# Mutating an antibody against a bacterial sulfur carrier

An arginine sits on a helix of the bacterial molybdopterin synthase sulfur carrier subunit, flanked by a tryptophan and an alanine. Its side chain offers a partner both a hydrocarbon stem to pack against and a charged tip that donates hydrogen bonds. This protein is our target, and the binder is an antibody Fv.

Target sequence: MRVRLRFFAALRERMGARAERSVEPGTTVGALWRALVAERPELAATRVRFAVNETYVEPSHRLADGDEVAFFPPVSGGA

Starting antibody: VH: QVQLQESGPGLVAPSQSLSITCTVSGFSLTSYHINWVRQPPGKGLEWLGMIYKKGNTYYNSALKSRLSISKDNSKSQVFLKMNSLHTDDTARYYCARGDNDPMGYWGQGTTVTVSS VL: DIVLTQSPASLSASVGETVTITCRASGNIDGYLAWYQQKQGKSPQLLVYYAKLLADGVPSRFSGSGSGTQYSLKINSLQPDDFGSYYCQHEGMTVYTFGGGTKLEIK

Predicted starting complex, target first:
């Protein structure tokens, strides 16, 4: 199945704003992120929040075909 | 049918090296991650390391100077090597498969005794 | 690295009782926690992952919960087959860590 990826803030600069990816049926958003970290190990220290179709989800959320998955790194505080 | 089977030396002398092979069937090593876990007699579980489907390896921080994990995808084998053995390394050694779950399928384990 | 502290270290309970085992992490693990059951002489078996997902074939009387640094495994209506050891495990991105274990004995 296919999902669309969106990367925000500092992740956008490293990964690009958007991508597409094939995943196995039953893949969770946490497993998807783990696969991305395996391809780019420098991401291992980044805490990331997930949204699927504009709703925040836990890592255990199972993906469906055509889902849009957004990845949000921690934001800097400040002015 | 998913299966993992560990094969090791049984008895090894201190200061020597340990080599264990995990032979898998029913799935491809290009599609799943493999973990190594040990359990000393009467004690808890200790994670040793993992090899990701794409070949990246990660190790228990306390042991990483002595550990090496590798695989041969075409032979369906994953290898654990541990150097500079100590009697405290006596344990049952397991390999386990993960993907969405961290370790959903386990081998039966193989006992390694480190003794002089 | 994350350190997991399980409690209690051991407990006894009767068939039919409900028990709860806890796992405290030294830092926020964002729900990346698994639970395993190990019966004497057997390999560990996955019960729960991502804090609350039951693994295939696990009875619904098992449930996981928690967030942040505090996690629990609950076993409703304890059966004779449930005795053994239970381990929590942090599902880190590059490092896994096990808790020290909880031995569950049936009275």
């Amino acid at each position: 199945m296919r999902v669309r990826l969106r990367f925000f803030a500092a992740l956008r600069e490293r990964m690009g704003a958007r991508a597409e990816r094939s995943v196995e049926p039953g893949t969770t958003v946490g497993a998807l992120w783990r696969a991305l970290v395996a391809e780019r190990p420098e991401l291992a220290a980044t805490r990331v929040r997930f949204a699927v179709n504009e709703t925040y989800v836990e890592p255990s959320h199972r993906l469906a075909d055509g889902d849009e998955v957004a990845f949000f790194p921690p934001v800097s505080g400040g002015a | 049918q998913v299966q993992l089977q560990e094969s090791g030396p049984g008895l090894v002398a201190p200061s020597q090296s340990l080599s264990i092979t995990c032979t898998v069937s029913g799935f491809s090593l290009t599609s799943y991650h493999i973990n190594w876990v040990r359990q000393p007699p009467g004690k808890g579980l200790e994670w040793l390391g993992m090899i990701y489907k794409k070949g990246n390896t990660y190790y228990n921080s306390a042991l990483k100077s002595r550990l090496s994990i590798s695989k041969d995808n075409s032979k369906s084998q994953v290898f654990l090597k541990m150097n500079s053995l100590h009697t405290d390394d006596t344990a049952r050694y397991y390999c386990a498969r993960g993907d969405n779950d961290p370790m959903g399928y386990w081998g039966q384990g193989t006992t390694v005794t480190v003794s002089s | 690295d994350i350190v997991l502290t399980q409690s209690p270290a051991s407990l006894s309970a009767s068939v039919g009782e409900t028990v709860t085992i806890t796992c405290r992490a030294s830092g926020n693990i964002d729900g990346y926690l698994a639970w395993y059951q190990q019966k004497q002489g057997k390999s560990p078996q996955l019960l729960v992952y991502y804090a609350k997902l039951l693994a295939d074939g696990v009875p619904s009387r098992f449930s996981g919960s928690g967030s942040g640094t505090q996690y629990s495994l609950k076993i409703n209506s304890l059966q004779p087959d449930d005795f053994g050891s239970y381990y929590c495990q942090h599902e880190g991105m590059t490092v896994y860590t096990f808790g020290g274990g909880t031995k569950l004995e049936i009275k």

Every structure and every gain or loss in binding described here is computed, and none has been checked by experiment. Residues are numbered sequentially along each chain, not by an antibody scheme. The starting antibody, which has no reliable predicted position on the target, is the current lead as we begin.

## 1. Light-chain Asp30 to Ser

Following this CDR-L1 mutation, the complex is predicted to be less stable. Serine removes a negative charge, but neither antibody is placed confidently enough to tie the loss to a contact. Asp30 stays.

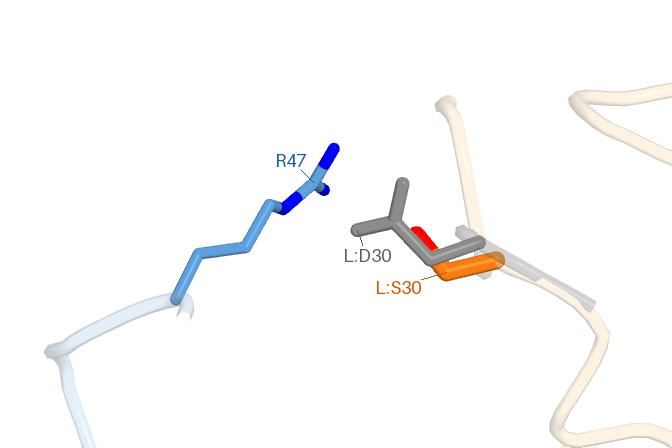
Light-chain Asp30 to Ser, with the old side chain in gray, the new one in orange and target Arg47 in blue. In every panel, a dashed line is a polar contact in that particular model; the text counts only contacts that most of the models share.

## 2. Light-chain Tyr50 to Ile

This mutant is expected to lose affinity for the target. An aromatic ring and its hydroxyl give way to a branched hydrocarbon in CDR-L2, though without a dependable pose we cannot say which change matters. Tyr50 is kept.

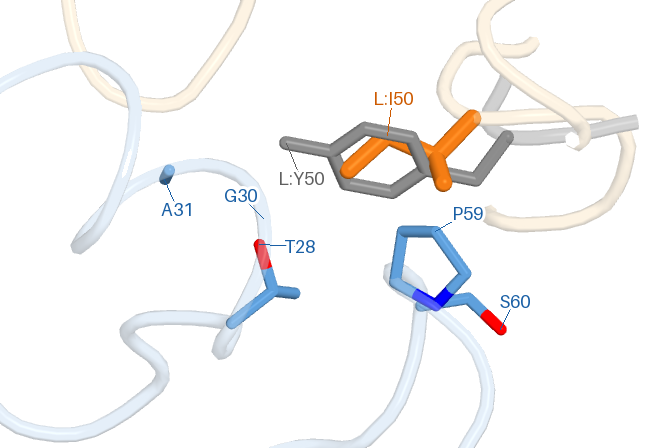
Light-chain Tyr50 to Ile, with target Thr28, Gly30, Ala31, Pro59 and Ser60.

## 3. Heavy-chain Tyr52 to Lys

Set beside the current lead, this mutant is predicted to bind more weakly. Lysine puts a flexible, positive side chain in place of a CDR-H2 ring. The pose remains uncertain, and the mutation is dropped.

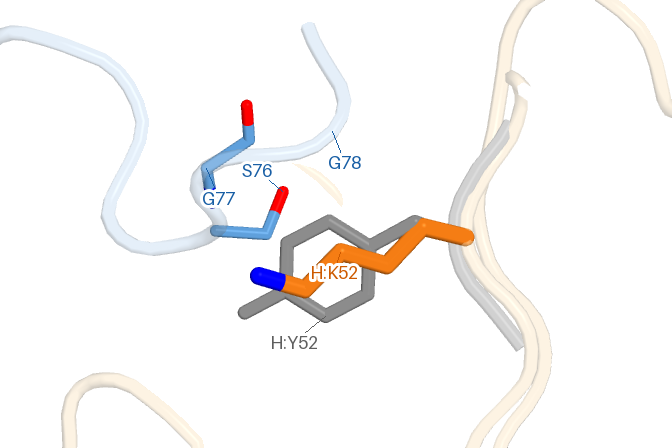
Heavy-chain Tyr52 to Lys, with the old binder laid onto the new pose and target Ser76, Gly77 and Gly78 shown.

## 4. Heavy-chain Asn100 to Asp and light-chain Leu53 to Thr

Against the current lead, this pair is predicted to make a poorer binder. One mutation adds negative charge to CDR-H3, and the other makes CDR-L2 more polar. Their effects cannot be separated or traced to trustworthy contacts, and neither is kept.

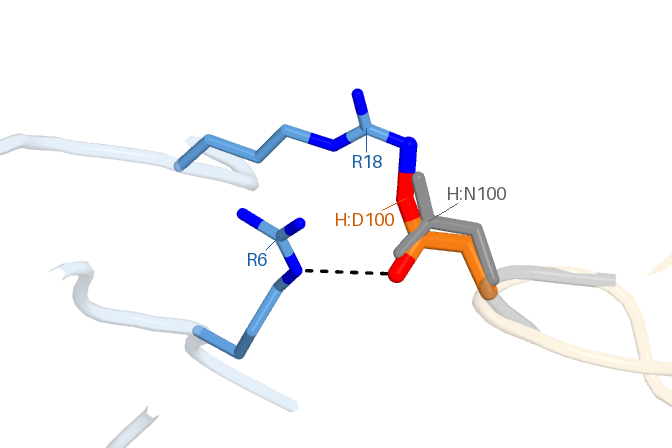
Heavy-chain Asn100 to Asp, with the old binder laid onto the new pose and target Arg6 and Arg18 shown.

## 5. Light-chain Lys52 to Met

After this mutation, the modelled complex is less stable. Methionine keeps a long side chain in CDR-L2 while removing its charge. No settled pose explains the result, and Lys52 remains.

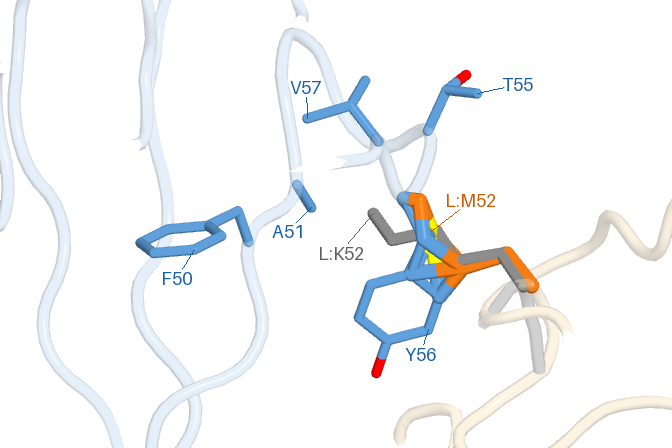
Light-chain Lys52 to Met, with the old binder superimposed on the new pose and target Phe50, Tyr56 and Val57 shown.

## 6. Heavy-chain Asn56 to Thr and Asn100 to Tyr

The double mutant is expected to lose affinity. Two amides give way to a branched alcohol in CDR-H2 and a bulky ring in CDR-H3. With the interface still unresolved, neither can be singled out, and both asparagines stay.

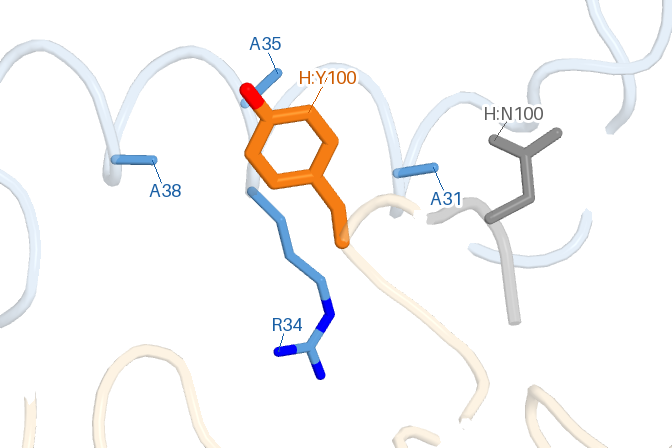
Heavy-chain Asn100 to Tyr, with the old binder superimposed on the new pose and target Ala31, Arg34, Ala35 and Ala38 shown.

## 7. Heavy-chain Tyr52 to Trp and light-chain Tyr32 to Ile

Compared with the current lead, this mutant has weaker predicted binding. CDR-H2 gains a larger ring while CDR-L1 loses one, but the placement is too uncertain to suggest a cause. The starting antibody remains the current lead.

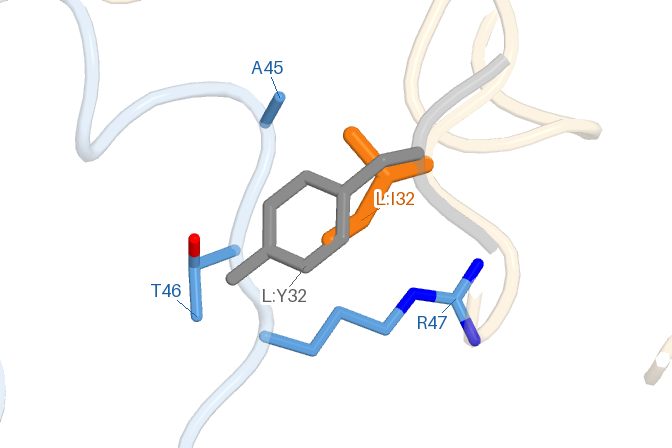
Light-chain Tyr32 to Ile, with the old binder laid onto the new pose and target Ala45, Thr46 and Arg47 shown.

## 8. Heavy-chain Tyr58 to Phe

Against the current lead, this mutation is predicted to make a far better binder. The antibody now adopts a confident pose, with Phe58 of CDR-H2 resting on target Ala38 and Pro41.

Only a hydroxyl has been removed. These nonpolar target residues probably suit a bare aromatic ring, whereas a hydroxyl might have to shed water without finding a hydrogen-bond partner. This mutant becomes the current lead.

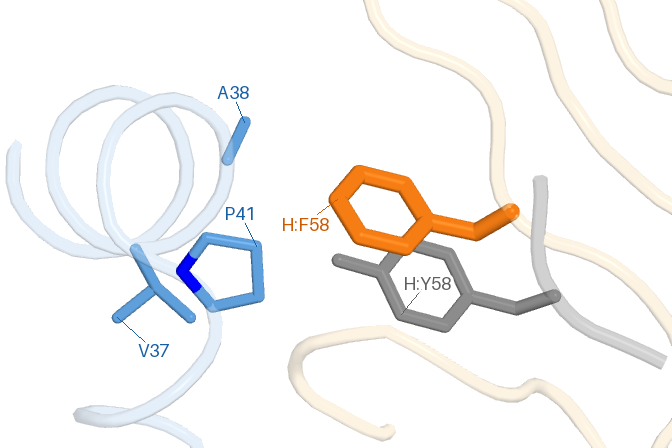
Heavy-chain Tyr58 to Phe, with target Val37, Ala38 and Pro41.

## 9. Heavy-chain Asn56 to Met

Following this mutation, the complex is computed to be less stable. Asn56 hydrogen-bonds to the backbone of target Ala38, while methionine only lies against Ala38 and Glu39. Elsewhere, light-chain Met93 loses its contact with target Trp33. The new packing apparently fails to repay these losses, so Asn56 stays.

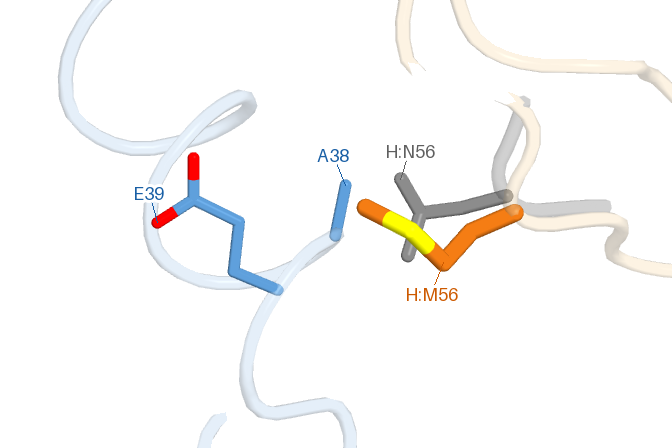
Heavy-chain Asn56 to Met, with target Ala38 and Glu39.

## 10. Heavy-chain Phe58 to Ser

This mutant is expected to lose a great deal of affinity. The confident pose disappears along with the ring. Serine is probably too small and polar to cover target Ala38 and Pro41, so Phe58 is retained.

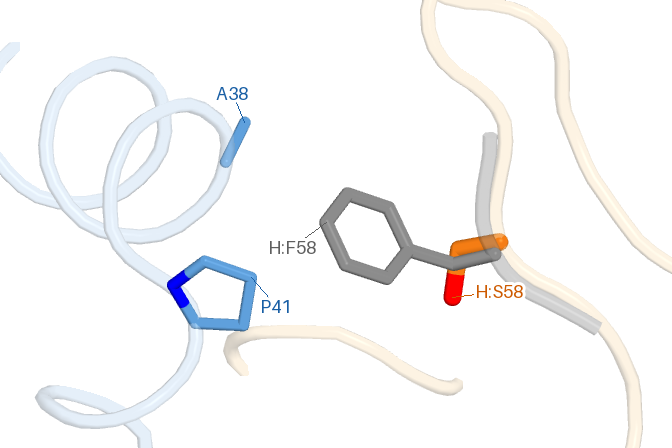
Heavy-chain Phe58 to Ser, with target Ala38 and Pro41.

## 11. Light-chain Leu53 to Val

Set beside the current lead, this mutant is predicted to bind more tightly. Leucine and the shorter valine both merely graze target Ser60, so the contacts do not explain the gain. Val53 joins heavy-chain Phe58 in the current lead.

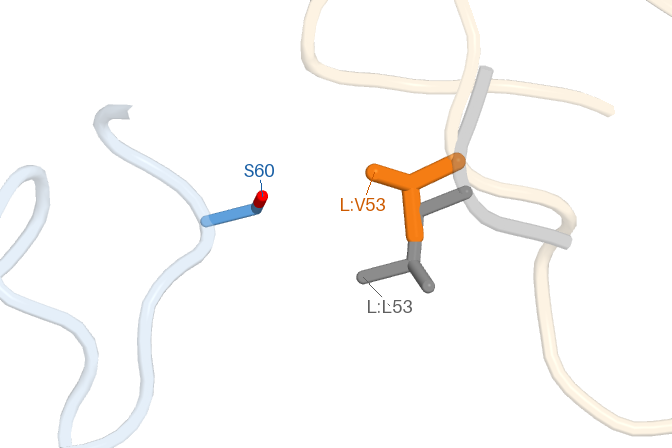
Light-chain Leu53 to Val, with target Ser60.

## 12. Light-chain Gly92 to Tyr

Against the current lead, this mutation is predicted to leave a far poorer binder. The backbone of Gly92, in CDR-L3, hydrogen-bonds to target Arg34, the helix arginine, whereas the mutant has no reliable pose. A large ring may crowd the interface, or the loop may need a shape that glycine adopts more easily. Gly92 stays.

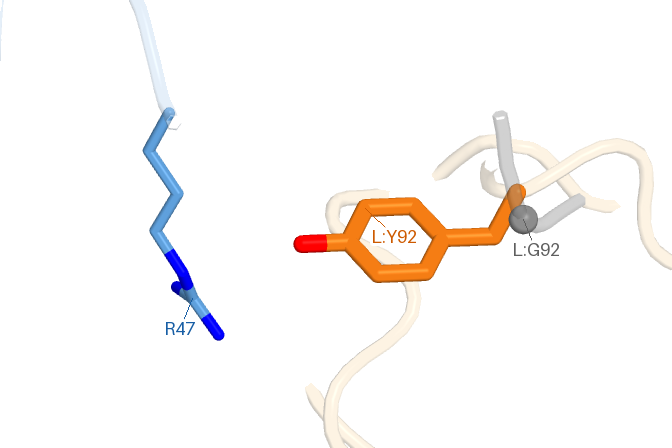
Light-chain Gly92 to Tyr, with target Arg47.

## 13. Heavy-chain His33 to Tyr and light-chain Glu91 to Met

Following these mutations, the modelled complex is more stable. In CDR-H1, His33 makes no lasting target contact, but Tyr33 packs against target Arg34. Light-chain position 91 keeps its hydrogen bond to that arginine, since the bond uses the antibody's backbone.

Elsewhere, heavy-chain Tyr52 gains a hydrogen bond to the backbone of target Ala35, and light-chain Tyr50 loses one to target Thr28. Fuller packing around the helix may explain the gain, but neither mutation can claim it alone. Both enter the current lead.

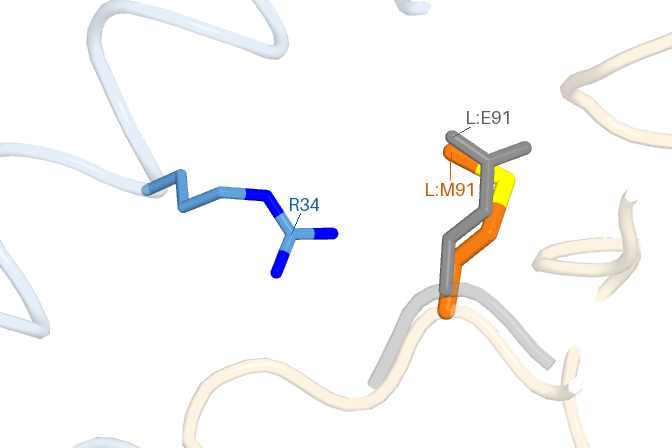
Light-chain Glu91 to Met, with target Arg34.

## 14. Heavy-chain Asn100 to His

This mutant is expected to lose affinity. Asn100 hydrogen-bonds to the backbone of target Gly26 and Thr28 and to the Thr28 side chain. Histidine preserves the packing against Thr28 but none of these bonds. The compact amide seems to match this target loop better than a ring does, and Asn100 is kept.

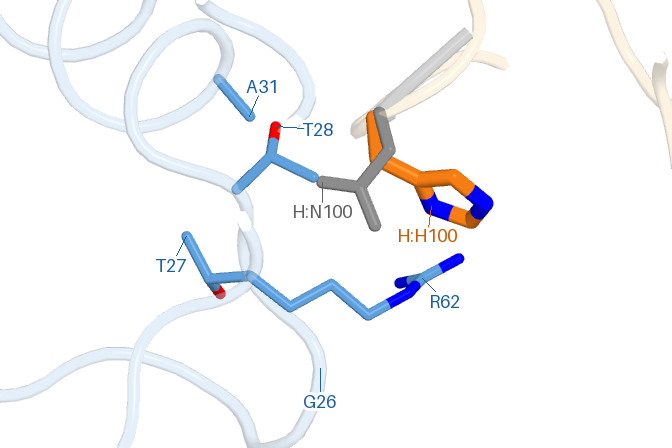
Heavy-chain Asn100 to His, with target Gly26, Thr27, Thr28, Ala31 and Arg62.

## 15. Heavy-chain Phe58 to Leu and light-chain Tyr50 to Ser

Compared with the current lead, this mutant has far weaker predicted binding. Phe58 covers target Ala38 and Pro41, and Tyr50 covers target Pro59 and Ser60. With both rings gone, the antibody can no longer be placed confidently. Either loss could be responsible, and both mutations are discarded.

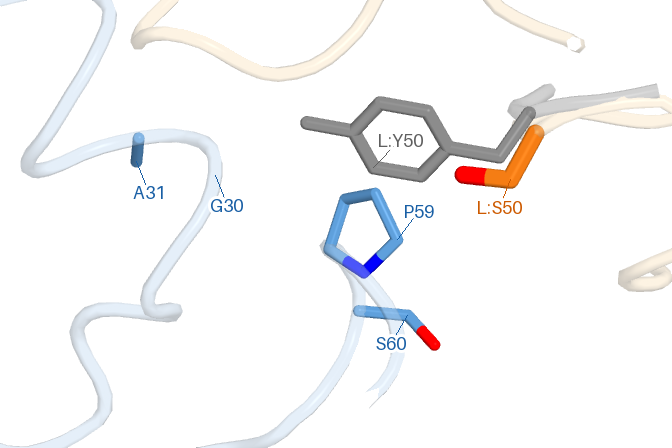
Light-chain Tyr50 to Ser, with the mutant laid onto the earlier design's pose and target Gly30, Ala31, Pro59 and Ser60 shown.

## What this target wants

The best design is mutant 13, which carries heavy-chain Tyr33 and Phe58 and light-chain Val53 and Met91. It has a confident modelled interface and is predicted to bind far better than the starting antibody.

Final antibody: VH: QVQLQESGPGLVAPSQSLSITCTVSGFSLTSYYINWVRQPPGKGLEWLGMIYKKGNTFYNSALKSRLSISKDNSKSQVFLKMNSLHTDDTARYYCARGDNDPMGYWGQGTTVTVSS VL: DIVLTQSPASLSASVGETVTITCRASGNIDGYLAWYQQKQGKSPQLLVYYAKVLADGVPSRFSGSGSGTQYSLKINSLQPDDFGSYYCQHMGMTVYTFGGGTKLEIK

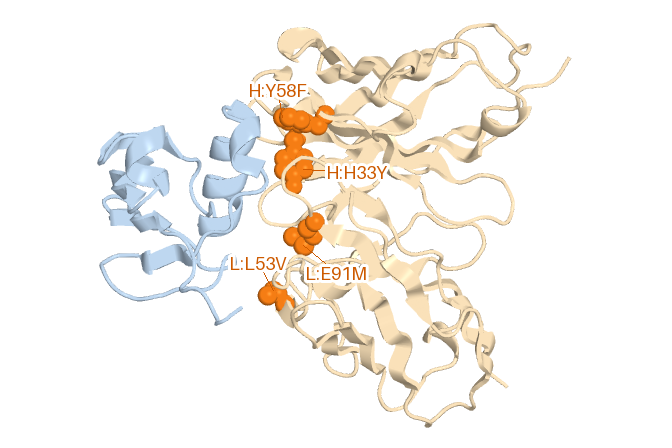
The final complex, with the target in pale blue, the antibody in pale orange and side chains that differ from the start as orange spheres.

The predictions favor aromatic rings along the target's helical surface. The clearest case is heavy-chain position 58, where phenylalanine over target Ala38 and Pro41 far outperforms tyrosine or serine. Target Arg34 is surrounded by heavy-chain Tyr33 and Tyr52 and light-chain Met93, and it hydrogen-bonds to the light-chain backbone at Met91 and Gly92. Light-chain Tyr50 adds a ring over target Pro59 and Ser60.

Where the target offers backbone groups, the predictions favor small amides, as at heavy-chain Asn56 and Asn100. Salt bridges complete the modelled interface, joining light-chain Asp30 to target Arg47 and heavy-chain Lys54 to target Glu39, although that lysine also lies near the like charge of target Arg21.

The predictions argue against stripping away the packing rings, trading asparagine hydrogen bonds for packing alone, or putting a bulky side chain at light-chain position 92.